User: This antibody Fv is modelled on a mostly helical surface of an ArnR1-like winged helix-turn-helix protein from a Candidatus Bathyarchaeota archaeon. What does that surface offer?

Target: MSIEEPIMDAISRILSKLADGLDEDTVSSDNDSSKFIPILLRLGLLEIRRVGGRNVYVTSVRGKVLLEEYGSFKKSFSNIG

Starting Fv: VH: EVQLVESGGGLIQPGGSLRLSCAASGLTSSSNVMSWVRQAPGKGLEWVSVIFSIQLAFYADSVKGRFTISRDNSKNTLYLQMNSLRAEDTAVYYCARFPPGDLSWGQGTLVTVSS VL: DIQMTQSPSSLSASVGDRVTITCQASQDIGDDLNWYQQKPGKAPKLLIYDADKLKTGVPSRFSGSGSGTDFTFTISSLQPEDIATYYCQQTYVIILTFGQGTRLEIK

Folding the sequences together gives this model.
């Protein structure tokens, strides 16, 4: 599976935003989030949970792992004292 | 301490295939990024490919469609499947790991593509 | 891909000299640039990260500066053990790229 480099920063922001879950209406009103939802679901980086009759989008375990690794990759050379 | 040991290099004819392996030991975190970097004889370093623990992979343009990076997280082993090899793929191939903390490198394995 | 252009390709200097190597990125990469030292037959060793931060254990005669597209690596007083090839590397995007290297020799 392959994702274009310029898109990874946007994905990282969205996965962070959805870490604790957001309802479908909140996600739909955000153009940047709504553009990426289909591909993030296809890649298994987001999940849909049914809560109180509403869909809630939440970053999956796989999505949280990617978010952590991408952050570490960007800072992997930091001096730890 | 992290140790990376590459294997699978050798002499192959153009158009051939090789599979490189990198065995990692001493890992303290399951969250890591692994990569292949190559160096042609007498030349500089060239990044080849990177893979995240969730199997998401990226490739340099020079190898897209011919090389496939993969990893077995249960064995802490990184692979590079190289197909349709060309003379310009001749290089020492290093395995690298981007941990929380320091970047780690292996000793390299030589791939020679020659008639 | 982001192209990294190093200058010079090779350099001869005397012990005690100040050595300067430059690196130019094909686009703005902020401060996401590393410098490596590679001795023959060895894997590269990280010296400088995030353009100007010295890795723990690296001698203070090594330094880096710059941001955006133009970066400089400096050895304030060249020592005999500094004979090596030096590489810059951008870390701005996942597809990491290296400069072509600068071979440093002692006169």
């Amino acid at each position: 599976m392959s994702i274009e480099e310029p898109i990874m920063d946007a994905i990282s922001r969205i996965l962070s935003k959805l870490a604790d879950g957001l309802d479908e209406d909140t996600v739909s009103s955000d153009n940047d989030s709504s553009k990426f939802i289909p591909i993030l679901l296809r890649l298994g980086l987001l999940e849909i949970r049914r809560v109180g009759g509403r869909n809630v989008y939440v970053t999956s375990v796989r999505g949280k792992v990617l978010l952590e690794e991408y952050g570490s990759f960007k800072k992997s050379f930091s001096n730890i004292g | 301490e992290v140790q990376l040991v590459e294997s699978g290099g050798g002499l192959i004819q153009p158009g051939g295939s090789l599979r490189l392996s990198c065995a990692a030991s001493g890992l303290t975190s399951s969250s890591n990024v692994m990569s292949w970097v190559r160096q042609a004889p007498g030349k500089g370093l060239e990044w080849v490919s990177v893979i995240f623990s969730i199997q998401l992979a990226f490739y340099a343009d020079s190898v897209k469609g011919r090389f496939t990076i993969s990893r077995d997280n249960s064995k802490n082993t990184l692979y590079l499947q190289m197909n349709s090899l060309r003379a310009e793929d001749t290089a020492v191939y290093y395995c690298a790991r981007f941990p929380p903390g320091d970047l780690s490198w292996g000793q390299g394995t030589l791939v020679t593509v020659s008639s | 891909d982001i192209q990294m252009t190093q200058s010079p390709s090779s350099l001869s200097a005397s012990v005690g000299d100040r050595v300067t190597i430059t690196c130019q990125a094909s686009q703005d990469i902020g401060d996401d640039l590393n410098w490596y030292q590679q001795k023959p037959g060895k894997a590269p060793k990280l010296l400088i990260y995030d353009a100007d931060k010295l890795k723990t254990g690296v001698p203070s005669r090594f330094s880096g500066s710059g941001s955006g597209t133009d970066f400089t690596f400096t050895i304030s007083s060249l020592q005999p053990e500094d004979i090596a090839t030096y590489y810059c590397q951008q870390t701005y995007v996942i597809i990491l790229t290296f400069g072509q290297g600068t071979r440093l020799e002692i006169k």

Reply: It offers the hydrophobic and aromatic side chains of M8, L66, Y70, F73 and F77, interspersed with charged ones such as E68, E69, K74 and K75. Every structure and outcome here comes from computation, not experiment.

Binder residues carry HC for the heavy chain or LC for the light chain, and unprefixed residues are the target's. Numbering is sequential along each chain, not by an antibody scheme. Each step is compared with the baseline, the best design so far.

User: What does LC I95R in CDR-L3 do?

Reply: It is predicted to be neutral. Isoleucine and arginine both only graze target E5, so the added positive charge finds no steady partner. The starting design remains the baseline.

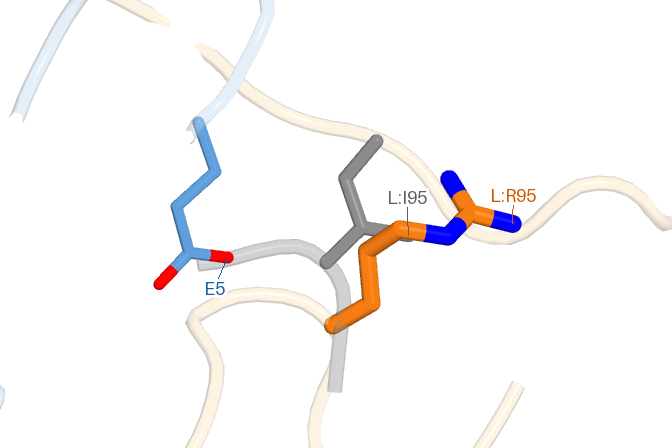
LC I95R near target E5, with the old side chain gray, the new one orange and target residues blue. In every panel, a dashed line is a polar contact in that particular model; the text goes by what most predictions agree on, which may be fewer bonds.

User: What about LC I95R together with HC S31R in CDR-H1 and LC D32Y in CDR-L1?

Reply: Predicted binding is stronger, and all three replacements enter the baseline. HC S31 only brushes E68 and E69, whereas the longer arginine forms a salt bridge with E68. LC D32 hardly reaches K74, but tyrosine lies against K74 and K75. LC T91 also gains a hydrogen bond to the K74 backbone, while HC L103 and LC N34 lose contact with F77.

LC R95 has no lasting contact and is neutral alone, so the other two probably account for the gain, though this step cannot separate them.

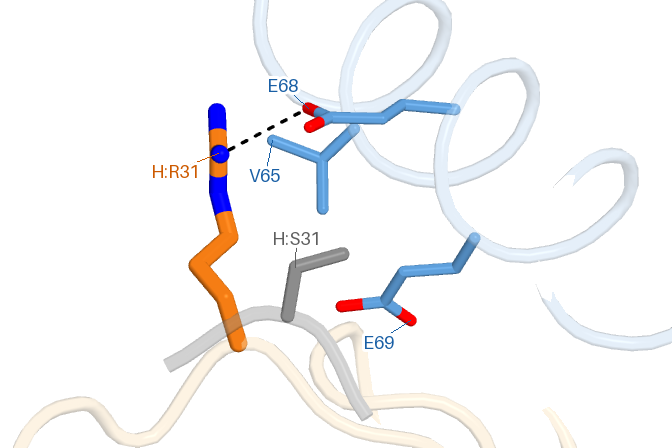
HC S31R with target V65, E68 and E69.

User: How does HC I54V in CDR-H2 fare?

Reply: It is predicted to be tolerated, without displacing the baseline. Valine rests against R62, V65 and L66 just as isoleucine does, suggesting that either branched side chain covers this patch adequately.

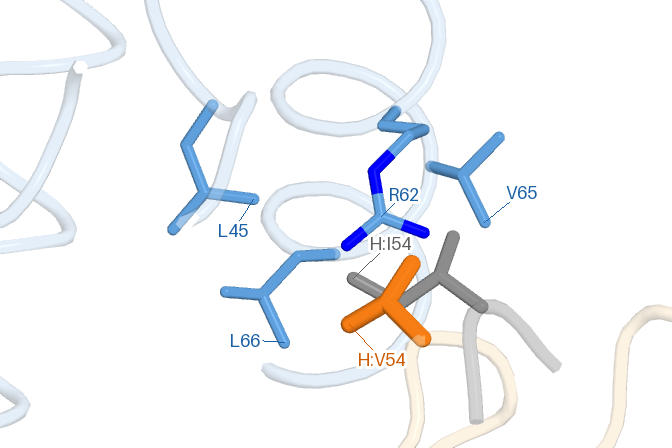
HC I54V with target L45, R62, V65 and L66.

User: And LC D50G in CDR-L2?

Reply: Predicted binding is much stronger, so glycine joins the baseline. The aspartate sits against K75, which glycine scarcely reaches. The salt bridge from LC D31 to K75 disappears too, while HC V50 gains contact with F73. These contacts do not explain so large a gain. Relief of crowding, or of the cost of burying a charge, is one possibility.

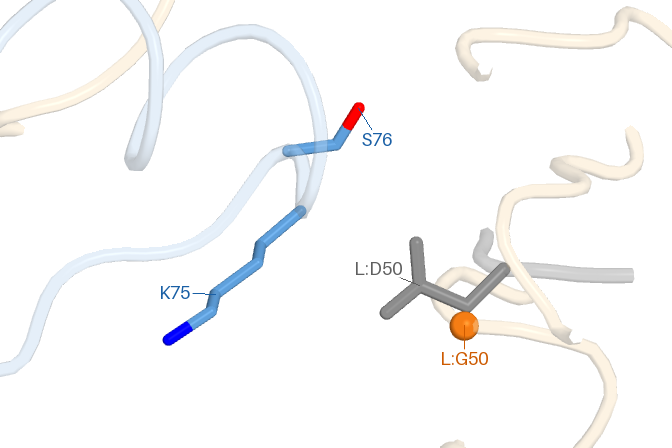
LC D50G beside target K75 and S76.

User: What happens with HC F98G in CDR-H3?

Reply: This is predicted to be severely damaging and is dropped. Phenylalanine presses against target F73, while glycine holds no contact. The binder shifts, and hydrogen bonds from LC N34 to S76 and from LC T91 to the K74 backbone are lost. HC P100 moves against F73 but apparently cannot stand in for the aromatic ring.

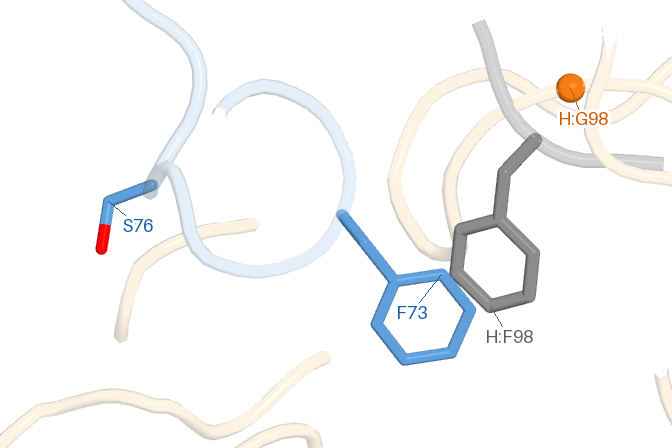
HC F98G with target F73 and S76.

User: What comes of LC I94V in CDR-L3?

Reply: Predicted binding is about the same, so isoleucine stays. It contacts M8 and Y70, whereas valine contacts E5, Y70 and F73 and makes a backbone hydrogen bond to E5. The smaller residue seems to trade one set of contacts for a comparable one.

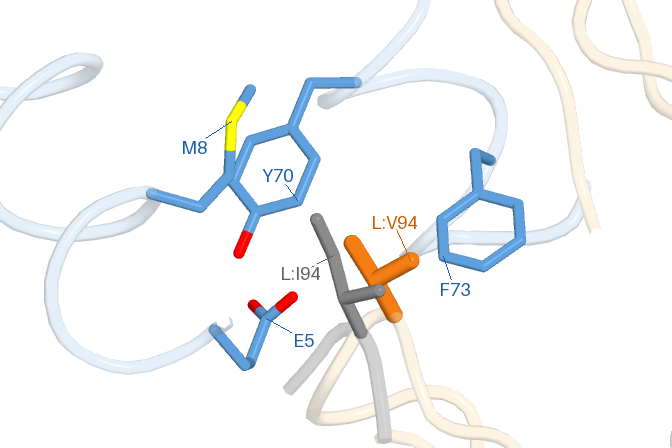
LC I94V among target E5, M8, Y70 and F73.

User: How about LC Y32V?

Reply: Predicted binding is weaker, and the baseline keeps tyrosine. Its ring lies along K74, while valine makes no sustained contact. The hydrogen bonds from LC N34 and LC T91 also go, and new contacts elsewhere with F77 and I80 do not compensate. Valine is probably too short to reach the lysine's hydrocarbon stem.

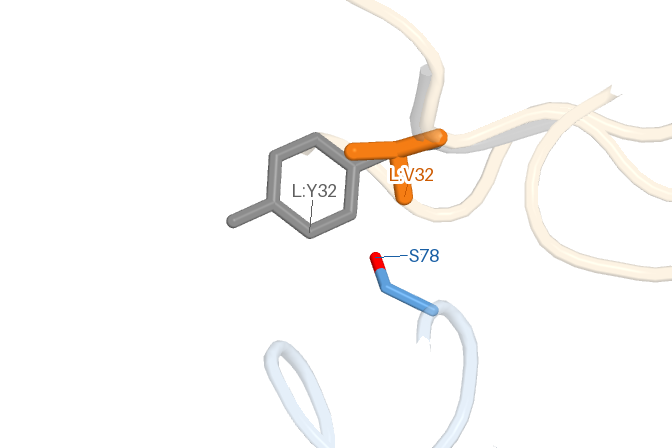
LC Y32V near target S78, with the old binder laid onto the new pose.

User: What does HC F98Y do?

Reply: It is predicted to be neutral and is not carried forward. Tyrosine meets F73 as phenylalanine does. Set beside the glycine result, this suggests that the ring matters and the extra hydroxyl makes little difference here.

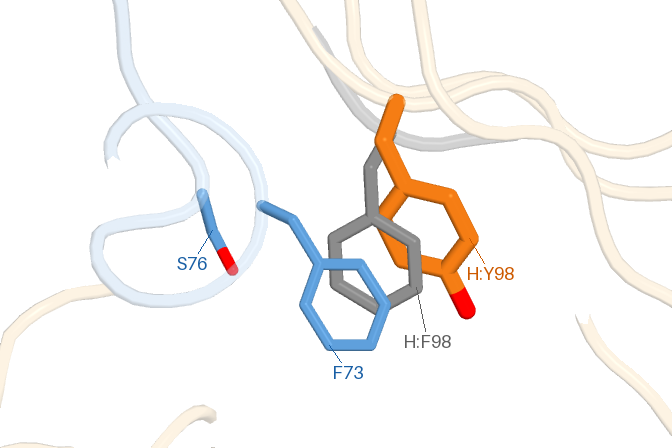
HC F98Y with target F73 and S76.

User: What about combining HC P99V in CDR-H3, LC Y49H in the framework and LC G50L?

Reply: Together they are predicted to be strongly deleterious, and none is kept. HC P99 nestles against S76 and F77, which valine only skims. LC H49 retains the tyrosine's contact with F77 and adds a hydrogen bond to its backbone. LC L50 leans on K75, while LC T91 loses its packing against K74.

Losing proline's rigidity or refilling the space at LC position 50 could be responsible, but no single replacement can be blamed.

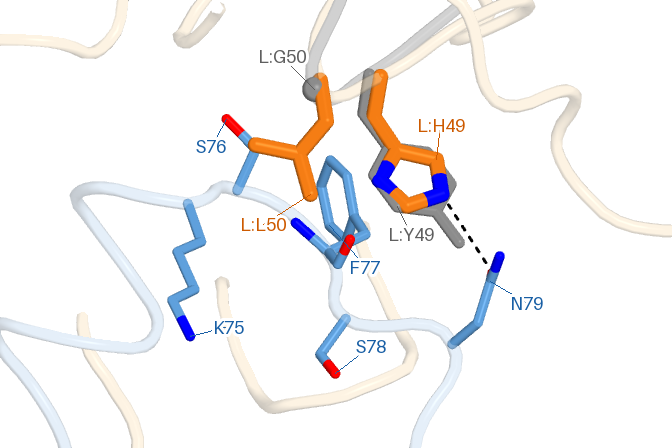
LC Y49H and LC G50L with target K75, S76, F77, S78 and N79.

User: And HC L56F in CDR-H2?

Reply: Predicted binding is essentially unchanged, so leucine remains. Both residues touch L66, but phenylalanine exchanges M1 and I3 for L43 and L45, and HC I54 loses its packing against R62. This hydrophobic area appears broad enough to take either side chain.

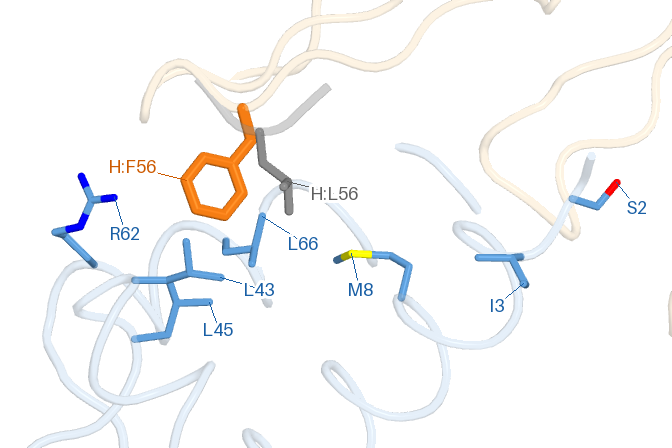
HC L56F with target I3, L43, L45, R62 and L66.

User: What follows from HC I54R, HC L56Y and LC Y32E together?

Reply: The combination is predicted to be severely damaging and is discarded. In the baseline, HC I54 covers R62, V65 and L66, HC L56 covers M1, I3 and L66, and LC Y32 meets K74. The variant cannot be placed reliably on the target, so its contacts are unknown. An arginine near R62 and a hydrophobic patch could be unfavorable, as could losing the ring beside K74, but both ideas are conjecture.

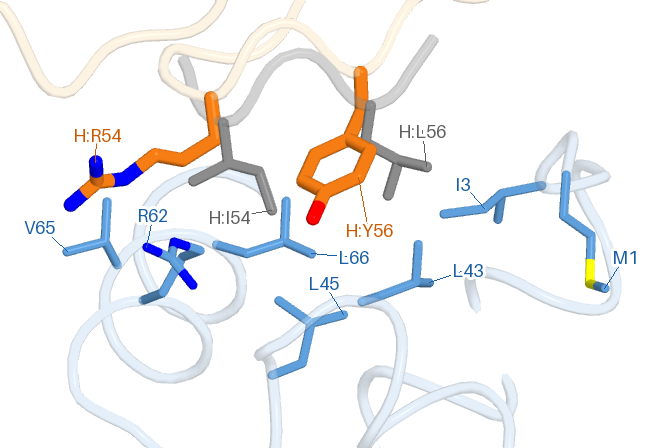
HC L56Y and HC I54R with target M1, I3, R62, V65 and L66.

User: How do HC F98P and HC L103Y in CDR-H3 fare alongside LC G50I?

Reply: Predicted binding is far weaker, and the baseline stands. HC P98 still touches F73, HC Y103 reaches F77 where leucine only grazes S76, and LC I50 brushes F77 instead of K75. However, LC N34 loses its hydrogen bond to S76, and LC T91 loses both its hydrogen bond and its packing with K74. The light chain may be seated less well, though the cause is not isolated.

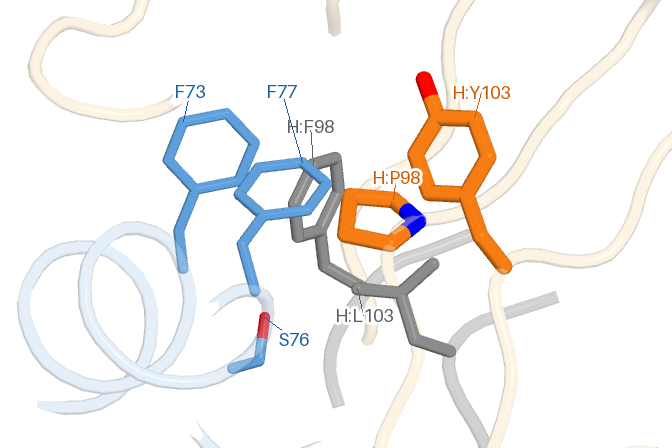
HC F98P and HC L103Y with target F73, S76 and F77.

User: What about HC S53Y in CDR-H2?

Reply: It is predicted to be tolerated but is not adopted. Serine hydrogen bonds to E69 through both backbone and side chain, and tyrosine keeps only the backbone bond. New backbone hydrogen bonds from HC I54 to R62 and E69 may offset the loss.

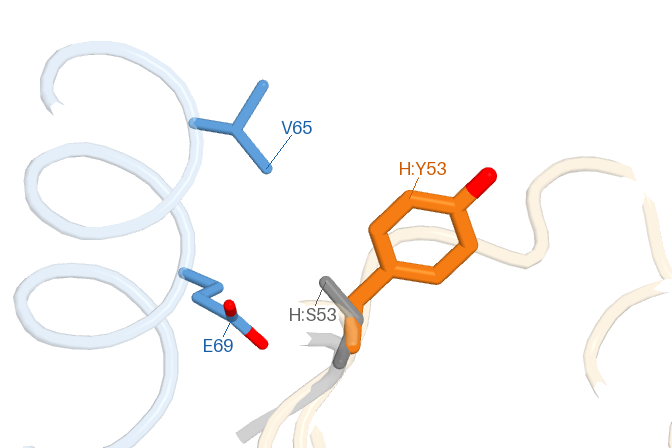
HC S53Y with target V65 and E69.

User: And HC Y59S, further along that loop?

Reply: This is predicted to be neutral, leaving the baseline as it is. Neither residue has a steady contact with the target, which probably explains the indifference to size.

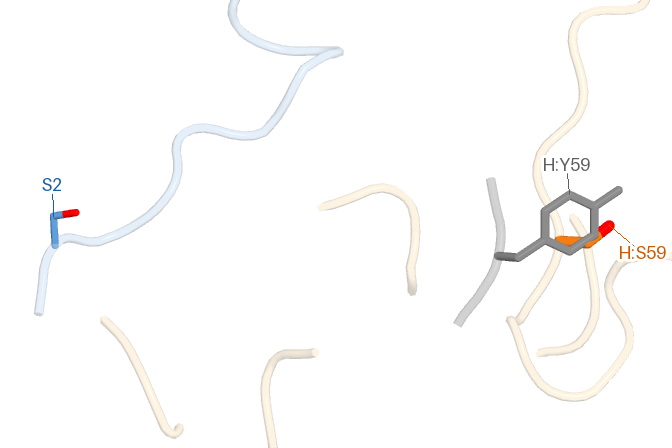
HC Y59S with target S2.

User: What does LC V93D in CDR-L3 do?

Reply: It is predicted to be beneficial and enters the baseline. Valine rests on E5, whereas aspartate leaves that like-charged residue and only lightly touches Y70 and F73. Meanwhile LC Y92 gains a backbone hydrogen bond to Y70, LC T91 meets F73, and HC F52 meets M8. The benefit therefore seems indirect, perhaps from a resettling of the loop.

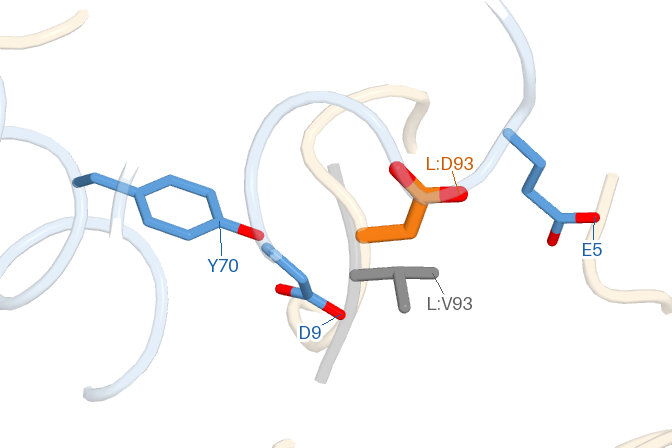
LC V93D with target E5, D9 and Y70.

User: How about LC N34L in CDR-L1?

Reply: The replacement is predicted to be advantageous and is carried forward. Asparagine's hydrogen bond to S76 gives way to leucine packed against F77. HC F98 and LC Y32 also close in on F77, and HC L56 reaches L43, although some contacts with E69, F73 and S78 lapse. Enclosing the F77 ring in nonpolar groups plausibly outweighs the lost bond.

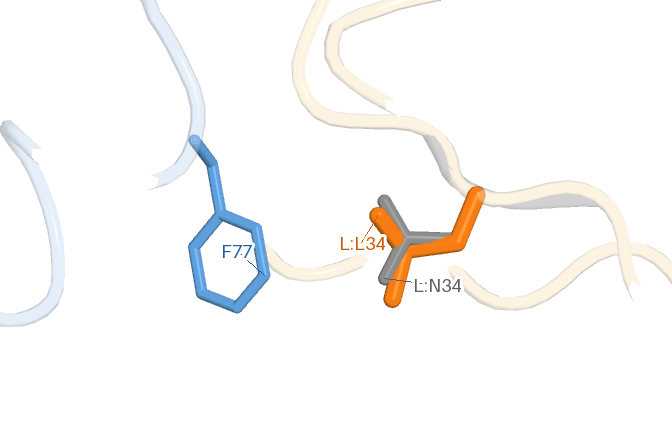
LC N34L with target F77, with the old binder laid onto the new pose.

User: What happens with HC F52Y in CDR-H2?

Reply: Predicted binding is much weaker, so phenylalanine stays. Both rings contact M8, L66, E69 and Y70, so the contacts do not account for the drop. The site may be too enclosed to fit a hydroxyl or to satisfy its hydrogen bonding.

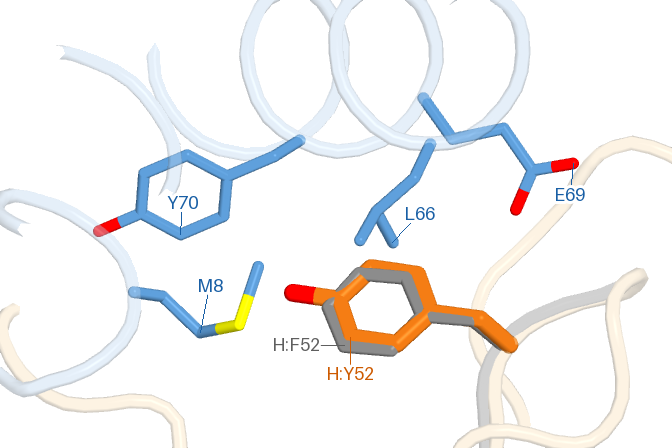
HC F52Y among target M8, L66, E69 and Y70.

User: Which design comes out best overall?

Reply: It is the one carrying HC S31R with LC D32Y, LC N34L, LC D50G, LC V93D and LC I95R. Its predicted binding is much stronger than that of the starting Fv, and its interface is modelled with confidence.

Final Fv: VH: EVQLVESGGGLIQPGGSLRLSCAASGLTSSRNVMSWVRQAPGKGLEWVSVIFSIQLAFYADSVKGRFTISRDNSKNTLYLQMNSLRAEDTAVYYCARFPPGDLSWGQGTLVTVSS VL: DIQMTQSPSSLSASVGDRVTITCQASQDIGDYLLWYQQKPGKAPKLLIYGADKLKTGVPSRFSGSGSGTDFTFTISSLQPEDIATYYCQQTYDIRLTFGQGTRLEIK

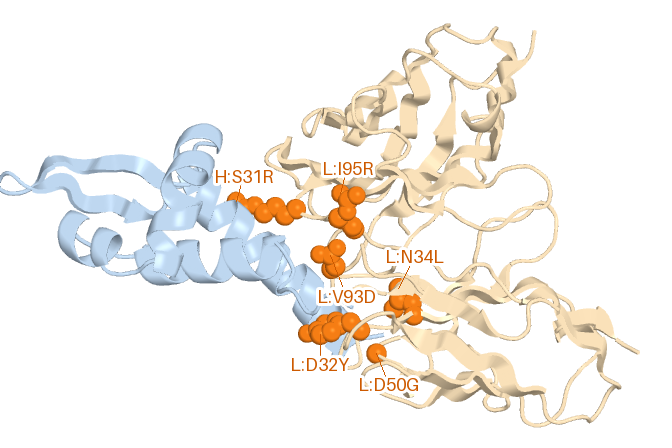
The whole final complex, with the target pale blue, the binder pale orange and side chains that differ from the start as orange spheres.

User: So what does this target want from a binder?

Reply: The predictions favor a nonpolar enclosure around target F73 and F77, with an aromatic ring at HC 98, leucine at LC 34 and the retained HC P99. Tyrosine at LC 32 spans K74 and F77. Phenylalanine suits HC 52, between M8, L66, E69 and Y70, while HC 54 and HC 56 each accept another hydrophobic residue near L66.

At the edges, they favor glycine at LC 50 and aspartate at LC 93, both apparently acting indirectly. Arginine at HC 31 pairs with E68, though its own contribution is not isolated.

They argue against adding a hydroxyl at HC 52, stripping the side chain from HC 98 or shortening LC 32 to valine. Bulk at LC 50, a positive charge at HC 54 and loss of HC P99 also warrant caution, although that evidence comes only from combined replacements.